# Mutational analysis of a nanobody designed against an ester cyclase

The nanobody covered a surface of a Terrabacteria group ester cyclase formed by helices, neighboring loops and a small stretch of strand. This surface mixed methionines and other nonpolar residues with acidic and basic side chains.

Target sequence: MIASADVSVVRQMIERAFNAGDLSAVDELLSPEAVDHQEQPGVNFPAHLKGVISMLRAAFPDLHFEIQHLMADGEIVAMNSVMTGTHLGPMRDLPATGRPVQVRHMHFVRVVEGRGTELWHLWDTPGLMRQLTAPAPV

Starting nanobody (VHH): DVQLVESGGGLVQPGGSLRLSCAASESFIADAVMAWYRQGPGEQRELVAVISDDGSTLYADSVKGRFTISRDNAKNMVYLLMSNLRPEDTAVYYCNRFFGEPWGQGTQVTVSS

Predicted complex (target, then binder):
């Protein structure tokens, strides 16, 4: 139960999968049976996460997550990060807007034996939508 | 652990109206960006309308002025009021969080030609 080793799982997910696009990190860092509590039951979370990362990187080719806080209490790793990028590709049929975005993320991850097993998360999707759809400055 | 169920589809004549409903199993949608999508025969799924937590909306150009998305957070409901329907609006309509998966069964809207 070394807190620094558990924290490293989450840090590596951000740095390798999200920031660098190495989707093999998802399979390395998550249990195959890992679950995302913010998705409907039965979702294959590792496959879903790879899909989300791919969509974000396509929409924001300069995607970057900057970790703000990262800590552990028991098996739970908590992370606050800020996602930045420029909306240069389509996102769920929303055409590219060219706008820069800055989006706060909160993640809680249970880490067991060096792998993430459960995720609870929220990210500021209303704020993202407002940034993408706001009227142009005058 | 949220389930979203679409309903309210049906057969309607051109120029008619329908109101689609999206029921959530839990109250979490109050903080979410919710959306309606549709998939016509042989087509890819496309975004129709978006509603944010504060009620602001975005519409696809093809439905702007004819469709209205709304939400009732107390009832865990999202609605799509469709007016002045056209044959090209024929599709299966899906409700989800903007980034959510998986997709449900949807509700069929058929506008007779």
């Amino acid at each position: 139960m070394i807190a620094s080793a558990d924290v490293s799982v989450v840090r590596q997910m951000i740095e390798r999968a999200f920031n660098a696009g190495d989707l093999s990190a998802v399979d390395e860092l998550l249990s195959p049976e890992a679950v995302d509590h913010q998705e409907q039951p039965g979702v294959n979370f590792p496959a879903h996460l790879k899909g989300v990362i791919s969509m974000l990187r396509a929409a924001f080719p300069d995607l970057h997550f900057e970790i703000q806080h990262l800590m552990a209490d028991g098996e739970i790793v908590a992370m606050n990060s800020v996602m930045t990028g420029t909306h240069l590709g389509p996102m769920r049929d929303l055409p590219a807007t060219g706008r820069p975005v800055q989006v706060r993320h909160m993640h809680f991850v249970r880490v067991v034996e060096g792998r993430g097993t459960e995720l609870w998360h929220l990210w500021d999707t209303p704020g993202l939508m407002r940034q993408l759809t706001a009227p142009a400055p005058v | 652990d949220v389930q979203l169920v679409e309903s309210g589809g049906g057969l309607v004549q051109p120029g008619g109206s329908l109101r689609l409903s999206c029921a959530a199993s839990e109250s979490f949608i109050a903080d979410a960006v919710m959306a309606w999508y549709r998939q016509g025969p042989g087509e890819q799924r496309e975004l129709v309308a978006v509603i944010s937590d504060d009620g602001s909306t975005l519409y696809a150009d093809s439905v702007k002025g004819r469709f209205t998305i709304s939400r009732d957070n107390a009832k865990n409901m999202v609605y799509l009021l469709m007016s002045n329907l056209r044959p090209e609006d024929t599709a299966v309509y899906y409700c989800n969080r903007f980034f959510g998966e998986p997709w449900g069964q949807g509700t069929q809207v058929t506008v007779s030609s």

Residues are numbered sequentially along each chain, not by an antibody scheme. In the starting model, the binder's CDR1 and CDR2 loops met the target helix bearing Pro126, Met129 and Arg130, while CDR3 reached from the target's Met55 and Trp123 to its Gln38–Gln40 loop.

All structures and outcomes here came from computation, and no affinity was measured. Each design was made by mutating the best nanobody so far, called the reference, and was compared with it.

## 1. S52H and D54E

The first design changed CDR2 residues Ser52 and Asp54, which grazed target Pro126 and Arg130, respectively. The pair was computed to be unfavorable, and the starting design remained the reference. No reliable binding pose emerged. Both replacements were larger and may have crowded the helix, but their effects could not be separated.

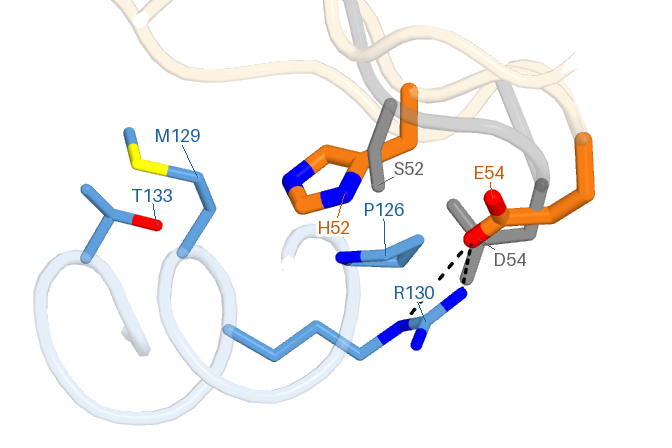
S52H and D54E near target Pro126, Met129, Arg130 and Thr133, with old side chains in gray, new ones in orange and target residues in blue. Throughout, dashed lines are the polar contacts of just the one model drawn; only those that persist from model to model count as bonds in the text.

## 2. E101W

Glu101 in CDR3 packed against and hydrogen-bonded to target His48, made a backbone hydrogen bond with Glu39, and formed a salt bridge with Arg92. Its replacement by tryptophan was predicted to be neutral and was not retained. Trp101 kept only the packing on His48. The broad indole ring may have compensated for the lost polar interactions.

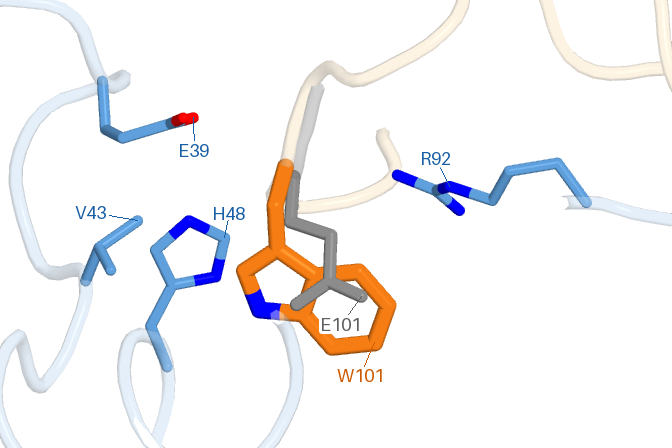
E101W beside target Glu39, Val43, His48 and Arg92.

## 3. S52R

Here Ser52, in marginal contact with target Pro126, was mutated alone. Arginine was predicted to be deleterious, and the model could not place the binder with confidence. A long cationic side chain may have been hard to accommodate so close to the helix and its Arg130. Limited room would also fit the earlier result with histidine.

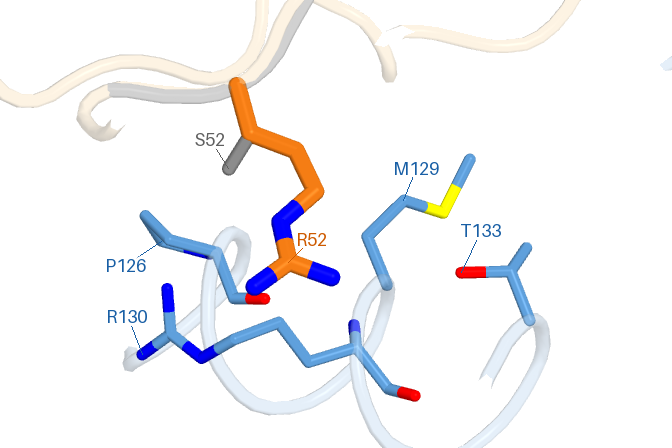
S52R overlaid on the reference pose, with target Pro126, Met129, Arg130 and Thr133.

## 4. F98H and P102N

In CDR3, Phe98 lay against target Arg92 and Met129, while Pro102 rested on Gln40 and Val43 and made a backbone hydrogen bond with Gln40. Mutating both was computed to be unfavorable, leaving the pose uncertain. The mutations made nonpolar sites more polar and removed proline's restraint on the backbone, and either change could have unsettled the loop.

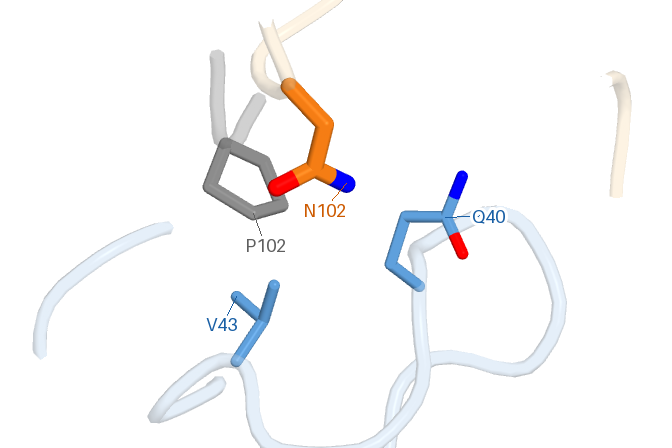
P102N next to target Gln40 and Val43.

## 5. D53L

Asp53 in CDR2 packed on target Pro126 and formed a salt bridge with Arg130. Leucine at this position was predicted to be deleterious, and no dependable complex was obtained. Leucine cannot pair with arginine's charge, so the starting pose may have relied on an acidic partner for Arg130.

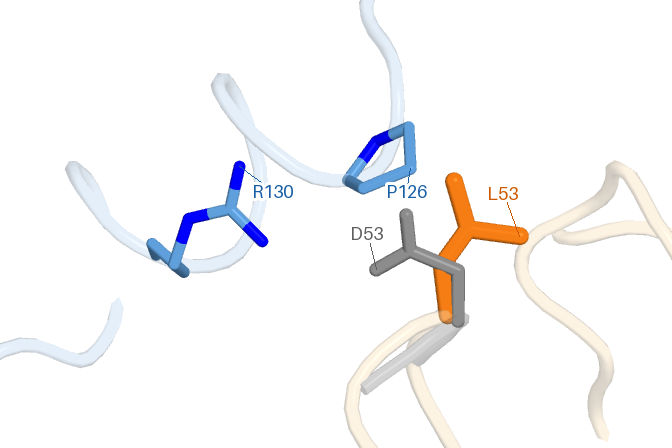
D53L overlaid on the reference pose, with target Pro126 and Arg130.

## 6. D31N and D54E

This design combined mutations of Asp31 in CDR1, which brushed target Pro126, and Asp54 in CDR2, at the fringe of Arg130. Together they were computed to be unfavorable, with no well-defined pose. D31N removed a negative charge and D54E extended one, but the faint original contacts did not explain the result.

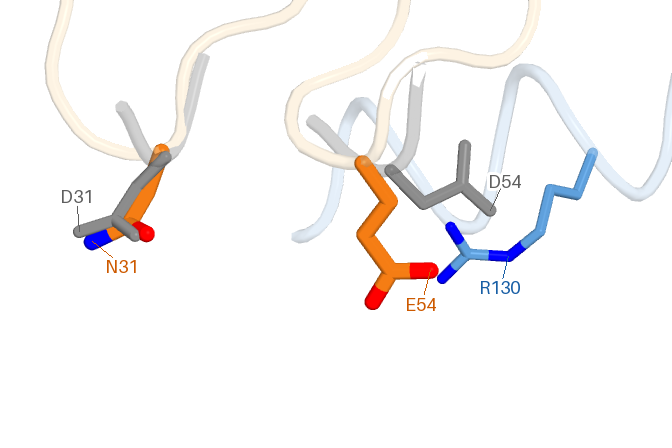
D31N and D54E overlaid on the reference pose, with target Arg130.

## 7. F99S

Phe99 in CDR3 was surrounded by target Met55, Met91, Trp123, Thr125 and Leu128, and its backbone hydrogen-bonded to Arg92. The change to serine was predicted to be deleterious. The binder no longer docked convincingly, probably because a small polar side chain left this largely hydrophobic pocket unfilled.

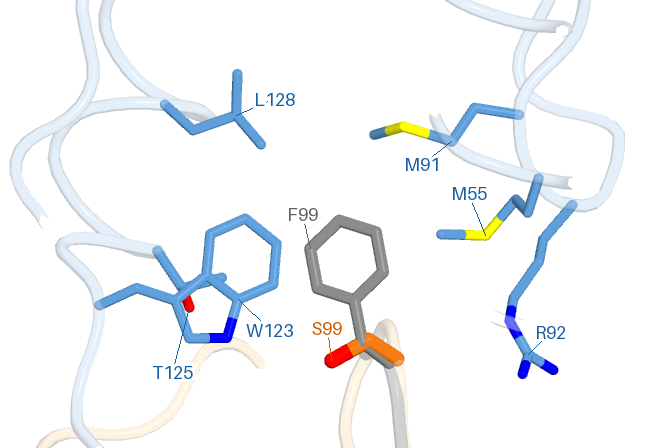
F99S among target Met55, Met91, Arg92, Trp123, Thr125 and Leu128.

## 8. S52A and F98L

Alanine replaced the binder's Ser52, at the edge of target Pro126, and leucine replaced Phe98, which lay on target Arg92 and Met129. The combination was computed to be unfavorable and gave no trustworthy pose. It removed both a hydroxyl group and an aromatic ring, so this design alone could not show which loss mattered.

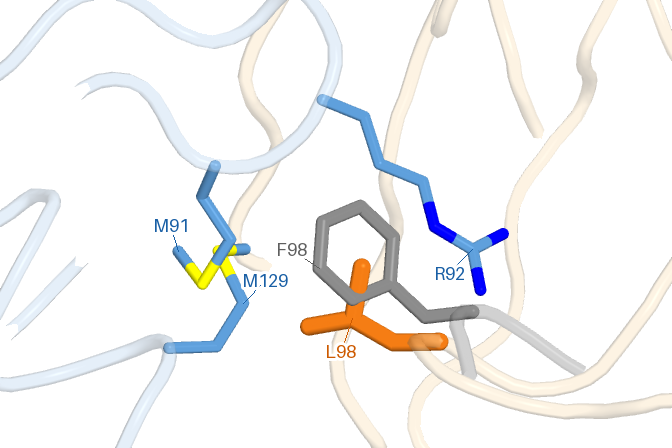
F98L near target Met91, Arg92 and Met129.

## 9. F98L

The mutation of Phe98, the binder residue packed on target Arg92 and Met129, was next made by itself. It too was predicted to be deleterious, and the pose was again unresolved. F98L was thus sufficient to account for the preceding result. In the starting arrangement, the flat ring may have supplied packing that branched leucine could not.

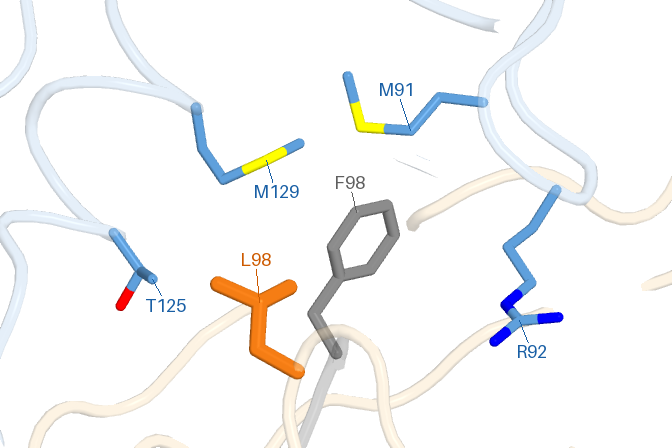
F98L with target Met91, Arg92, Thr125 and Met129.

## 10. G100S

Gly100 in CDR3 made only glancing contact with target Glu39 and Arg92. Serine here was computed to be favorable, and this design became the reference.

Ser100 itself only skimmed target Gln38 and Glu39, but the whole pose shifted. The binder's Leu47 now packed on target Leu94, and its Ser52 on Met129. The shift cost the salt bridges from binder Arg97 to target Glu39 and from binder Glu101 to target Arg92, along with the backbone hydrogen bond from binder Pro102 to target Gln40. It also brought binder Glu46 near the like-charged target Asp93. Serine is less flexible than glycine and may have steered CDR3 toward an arrangement whose packing outweighed these costs.

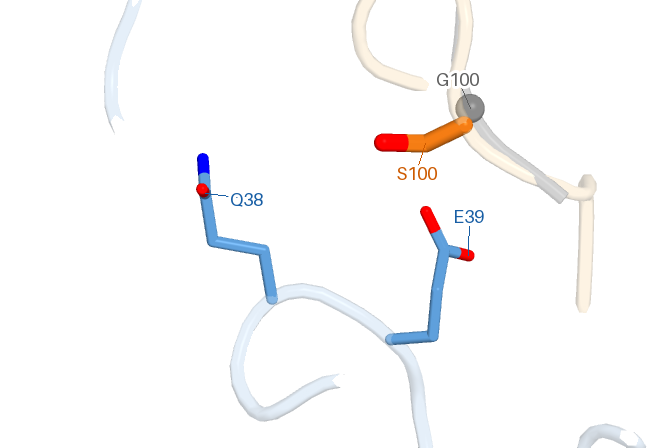
G100S beside target Gln38 and Glu39.

## 11. D54E and F98L

In the new reference, the binder's Asp54 still only grazed target Arg130, while Phe98 packed on target Met91 and Met129. Mutating the two together was predicted to be strongly beneficial, and both mutations were carried forward.

Glu54 remained at the margin of Arg130, and Leu98 had no persistent target contact. The binder's Trp103 gained packing on target Glu39, whereas its Asp53 lost contact with Pro126 and Arg130, and its Phe99 with Thr125. These changes did not readily explain so large a gain, and neither mutation could be credited alone. Both had appeared in unfavorable designs earlier, which suggested that their effects depended on each other or on the pose adopted after G100S.

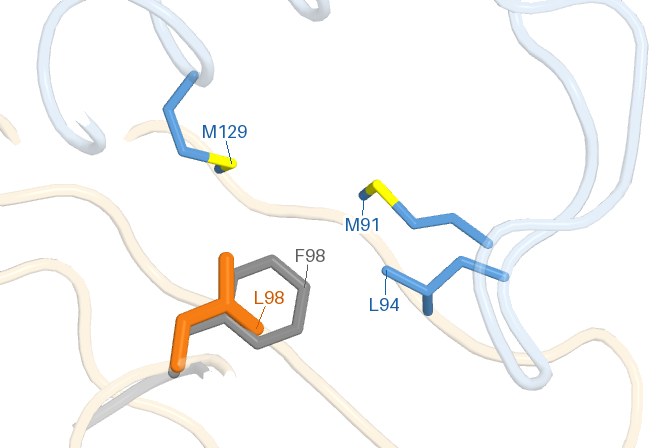
F98L near target Met91, Leu94 and Met129.

## 12. F99V

The binder's Phe99, now nestled against target Met55, Met91 and Trp123, was changed to valine. This was computed to be highly unfavorable, and no credible pose was found. Valine is hydrophobic but short, so the result suggested that the pocket required size and shape as well as nonpolar character.

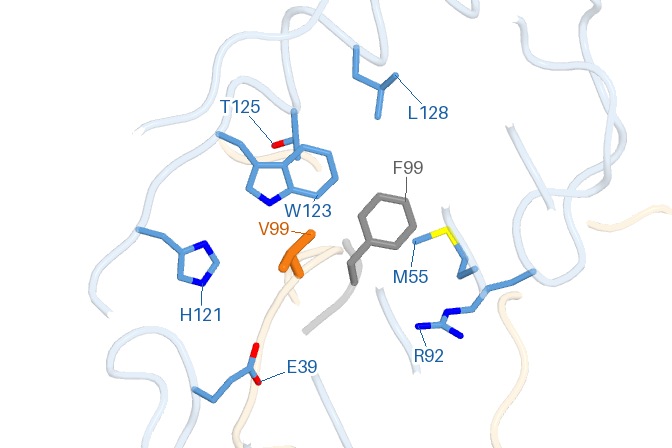
F99V overlaid on the reference pose, with target Glu39, Met55, Arg92, His121, Trp123, Thr125 and Leu128.

## 13. T57S and S100A

Thr57 in CDR2 lightly touched target Thr133, as Ser100 in CDR3 did Glu39. Trimming both side chains was predicted to be deleterious, and the reference was kept. Ser57 made faint contact with target Met129 and Thr133, and Ala100 with Glu39 and His48. Losing the hydroxyl beside Glu39 was a plausible cause, although a contribution from T57S could not be excluded.

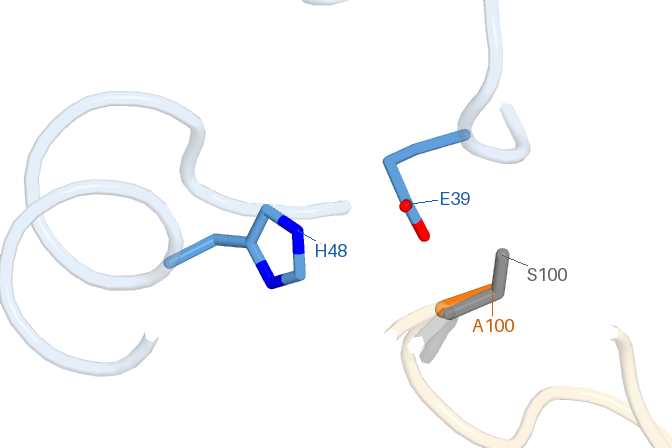
S100A next to target Glu39 and His48.

## 14. Y59R

Tyr59 in CDR2 sat at the periphery of target Leu94 and Pro95. Arginine in its place was computed to be markedly unfavorable. Arg59 grazed the same residues, and the binder's Asp61 even gained packing on Pro95, so the contacts left the penalty unexplained. The tyrosine may have supported the nanobody's own structure, or a charge may have suited this nonpolar edge poorly.

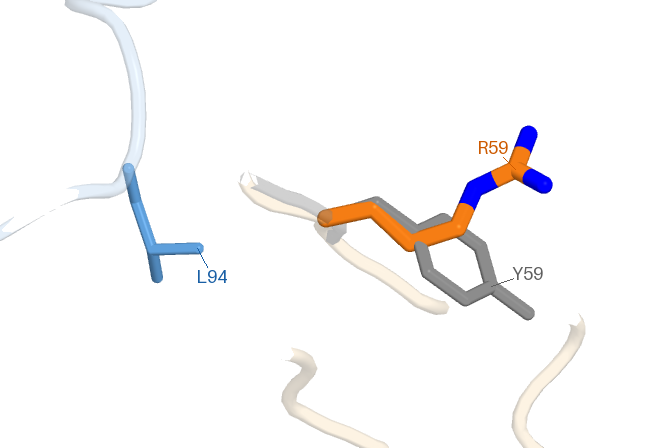
Y59R beside target Leu94.

## 15. S56R

Ser56 in CDR2 packed against target Thr133. Its mutation to arginine was predicted to be beneficial, making this design the reference. Arg56 packed on both Arg130 and Thr133 of the target and hydrogen-bonded to Thr133. Elsewhere, binder Asp61 settled onto target Pro95, and binder Ser100 formed a hydrogen bond with target Glu39. The long side chain probably helped by covering more of the helix end while offering a hydrogen-bond donor, despite sharing the charge of Arg130.

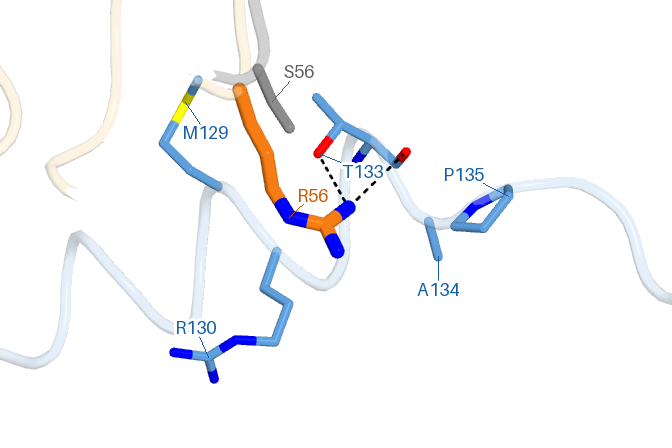
S56R with target Met129, Arg130, Thr133, Ala134 and Pro135.

## 16. V33Y

Val33 in CDR1 fitted against target Thr125, Pro126 and Met129. Tyrosine was predicted to be strongly deleterious and was not retained. The model lost a reliable pose, most likely because the large ring could not fit where compact valine met the helix.

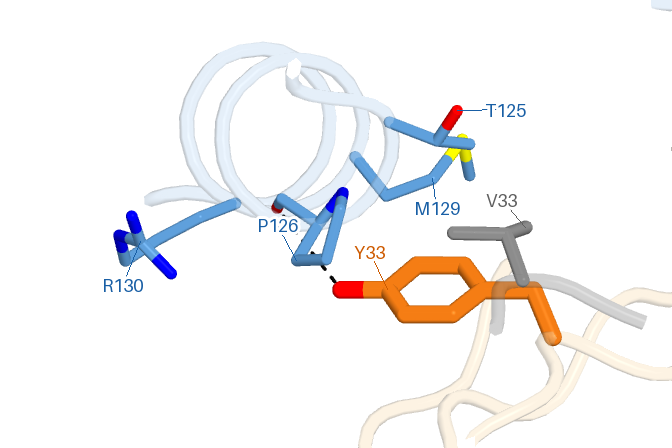
V33Y facing target Thr125, Pro126, Met129 and Arg130.

## 17. F99Y

This design added a hydroxyl to the binder's Phe99, whose ring contacted target Met55, Met91 and Trp123. Modest as it was, the mutation was computed to be very unfavorable, and the binding geometry became uncertain. The pocket may have lacked room or a polar partner for the hydroxyl. With the serine and valine results, this pointed to a close match to phenylalanine.

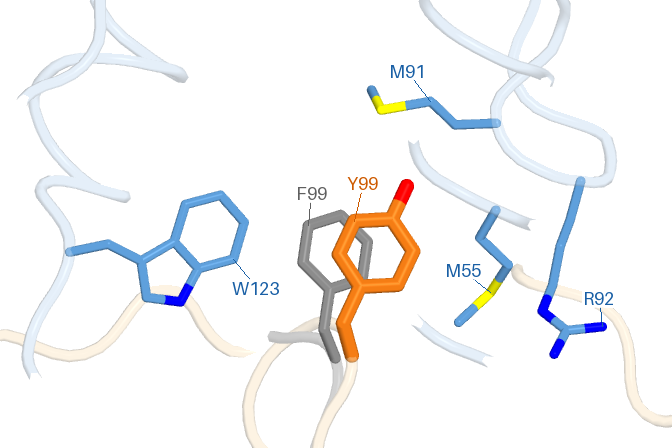
F99Y among target Met55, Met91, Arg92 and Trp123.

## 18. E101D

The binder's Glu101 packed on target Glu39, Val43 and His48, with a hydrogen bond to His48 and a backbone hydrogen bond to Glu39. Shortening it to aspartate was predicted to be deleterious, so the reference stood. Asp101 kept the backbone bond and the Val43 contact, but lost His48 and placed its charge near that of Glu39. Since tryptophan had been tolerated in the starting design, reaching His48 appeared to matter more than carrying a negative charge.

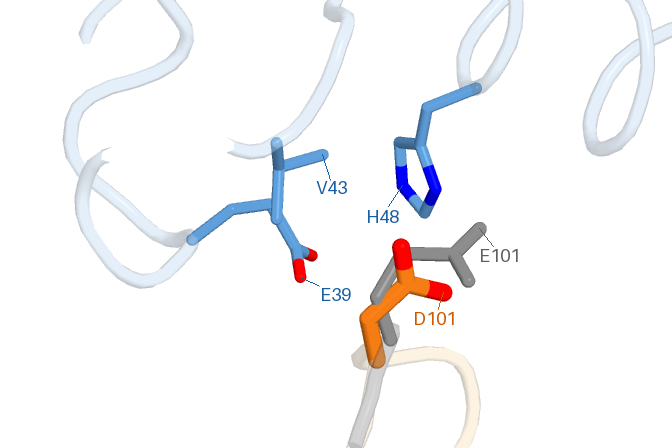
E101D beside target Glu39, Val43 and His48.

## Final design and target preferences

The best design overall was design 15, which carried D54E, S56R, F98L and G100S. Its interface was modelled with confidence and was computed to be far more favorable than that of the starting nanobody.

Final sequence: DVQLVESGGGLVQPGGSLRLSCAASESFIADAVMAWYRQGPGEQRELVAVISDEGRTLYADSVKGRFTISRDNAKNMVYLLMSNLRPEDTAVYYCNRLFSEPWGQGTQVTVSS

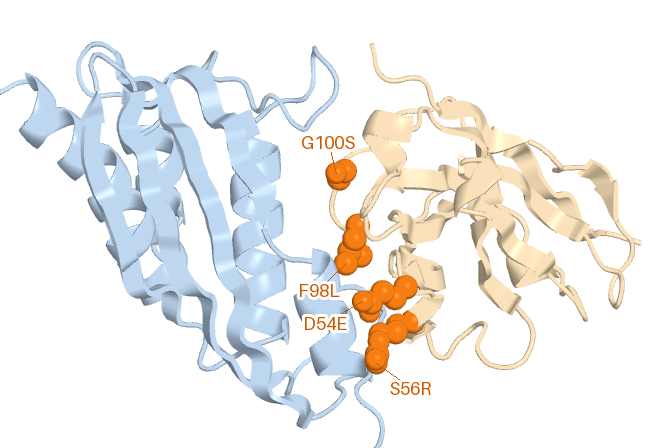
The whole final complex, with the target in pale blue, the binder in pale orange and side chains that differ from the start as orange spheres.

The predictions favored a hydrophobic center with closely matched side chains. Binder position 99 called for phenylalanine against target Met55, Met91 and Trp123, and position 33 suited compact valine against Thr125, Pro126 and Met129. The binder's Leu47, Val50 and Leu58, which were never varied, extended this packing over target Leu94, Met129 and Leu132.

Around that center, the models favored polar residues of suitable reach. Target Arg130 formed a salt bridge with binder Asp53 at the start and with Glu54 in the final model, suggesting a preference for an acidic partner in CDR2, while binder Arg56 engaged target Thr133. In CDR3, the preferred residues were serine at position 100, beside target Glu39, and a side chain at 101 long enough to reach His48. The binder's Pro102 and Trp103 added backbone hydrogen bonds with target Gln40.

The predictions argued against bulky residues at binder positions 33 and 52, smaller or hydroxylated residues at 99, leucine at 53, arginine at 59 and aspartate at 101. Leucine at 98 was favored only in the company of Glu54 and Ser100, so a mutation disfavored in one modelled pose could still merit testing in another.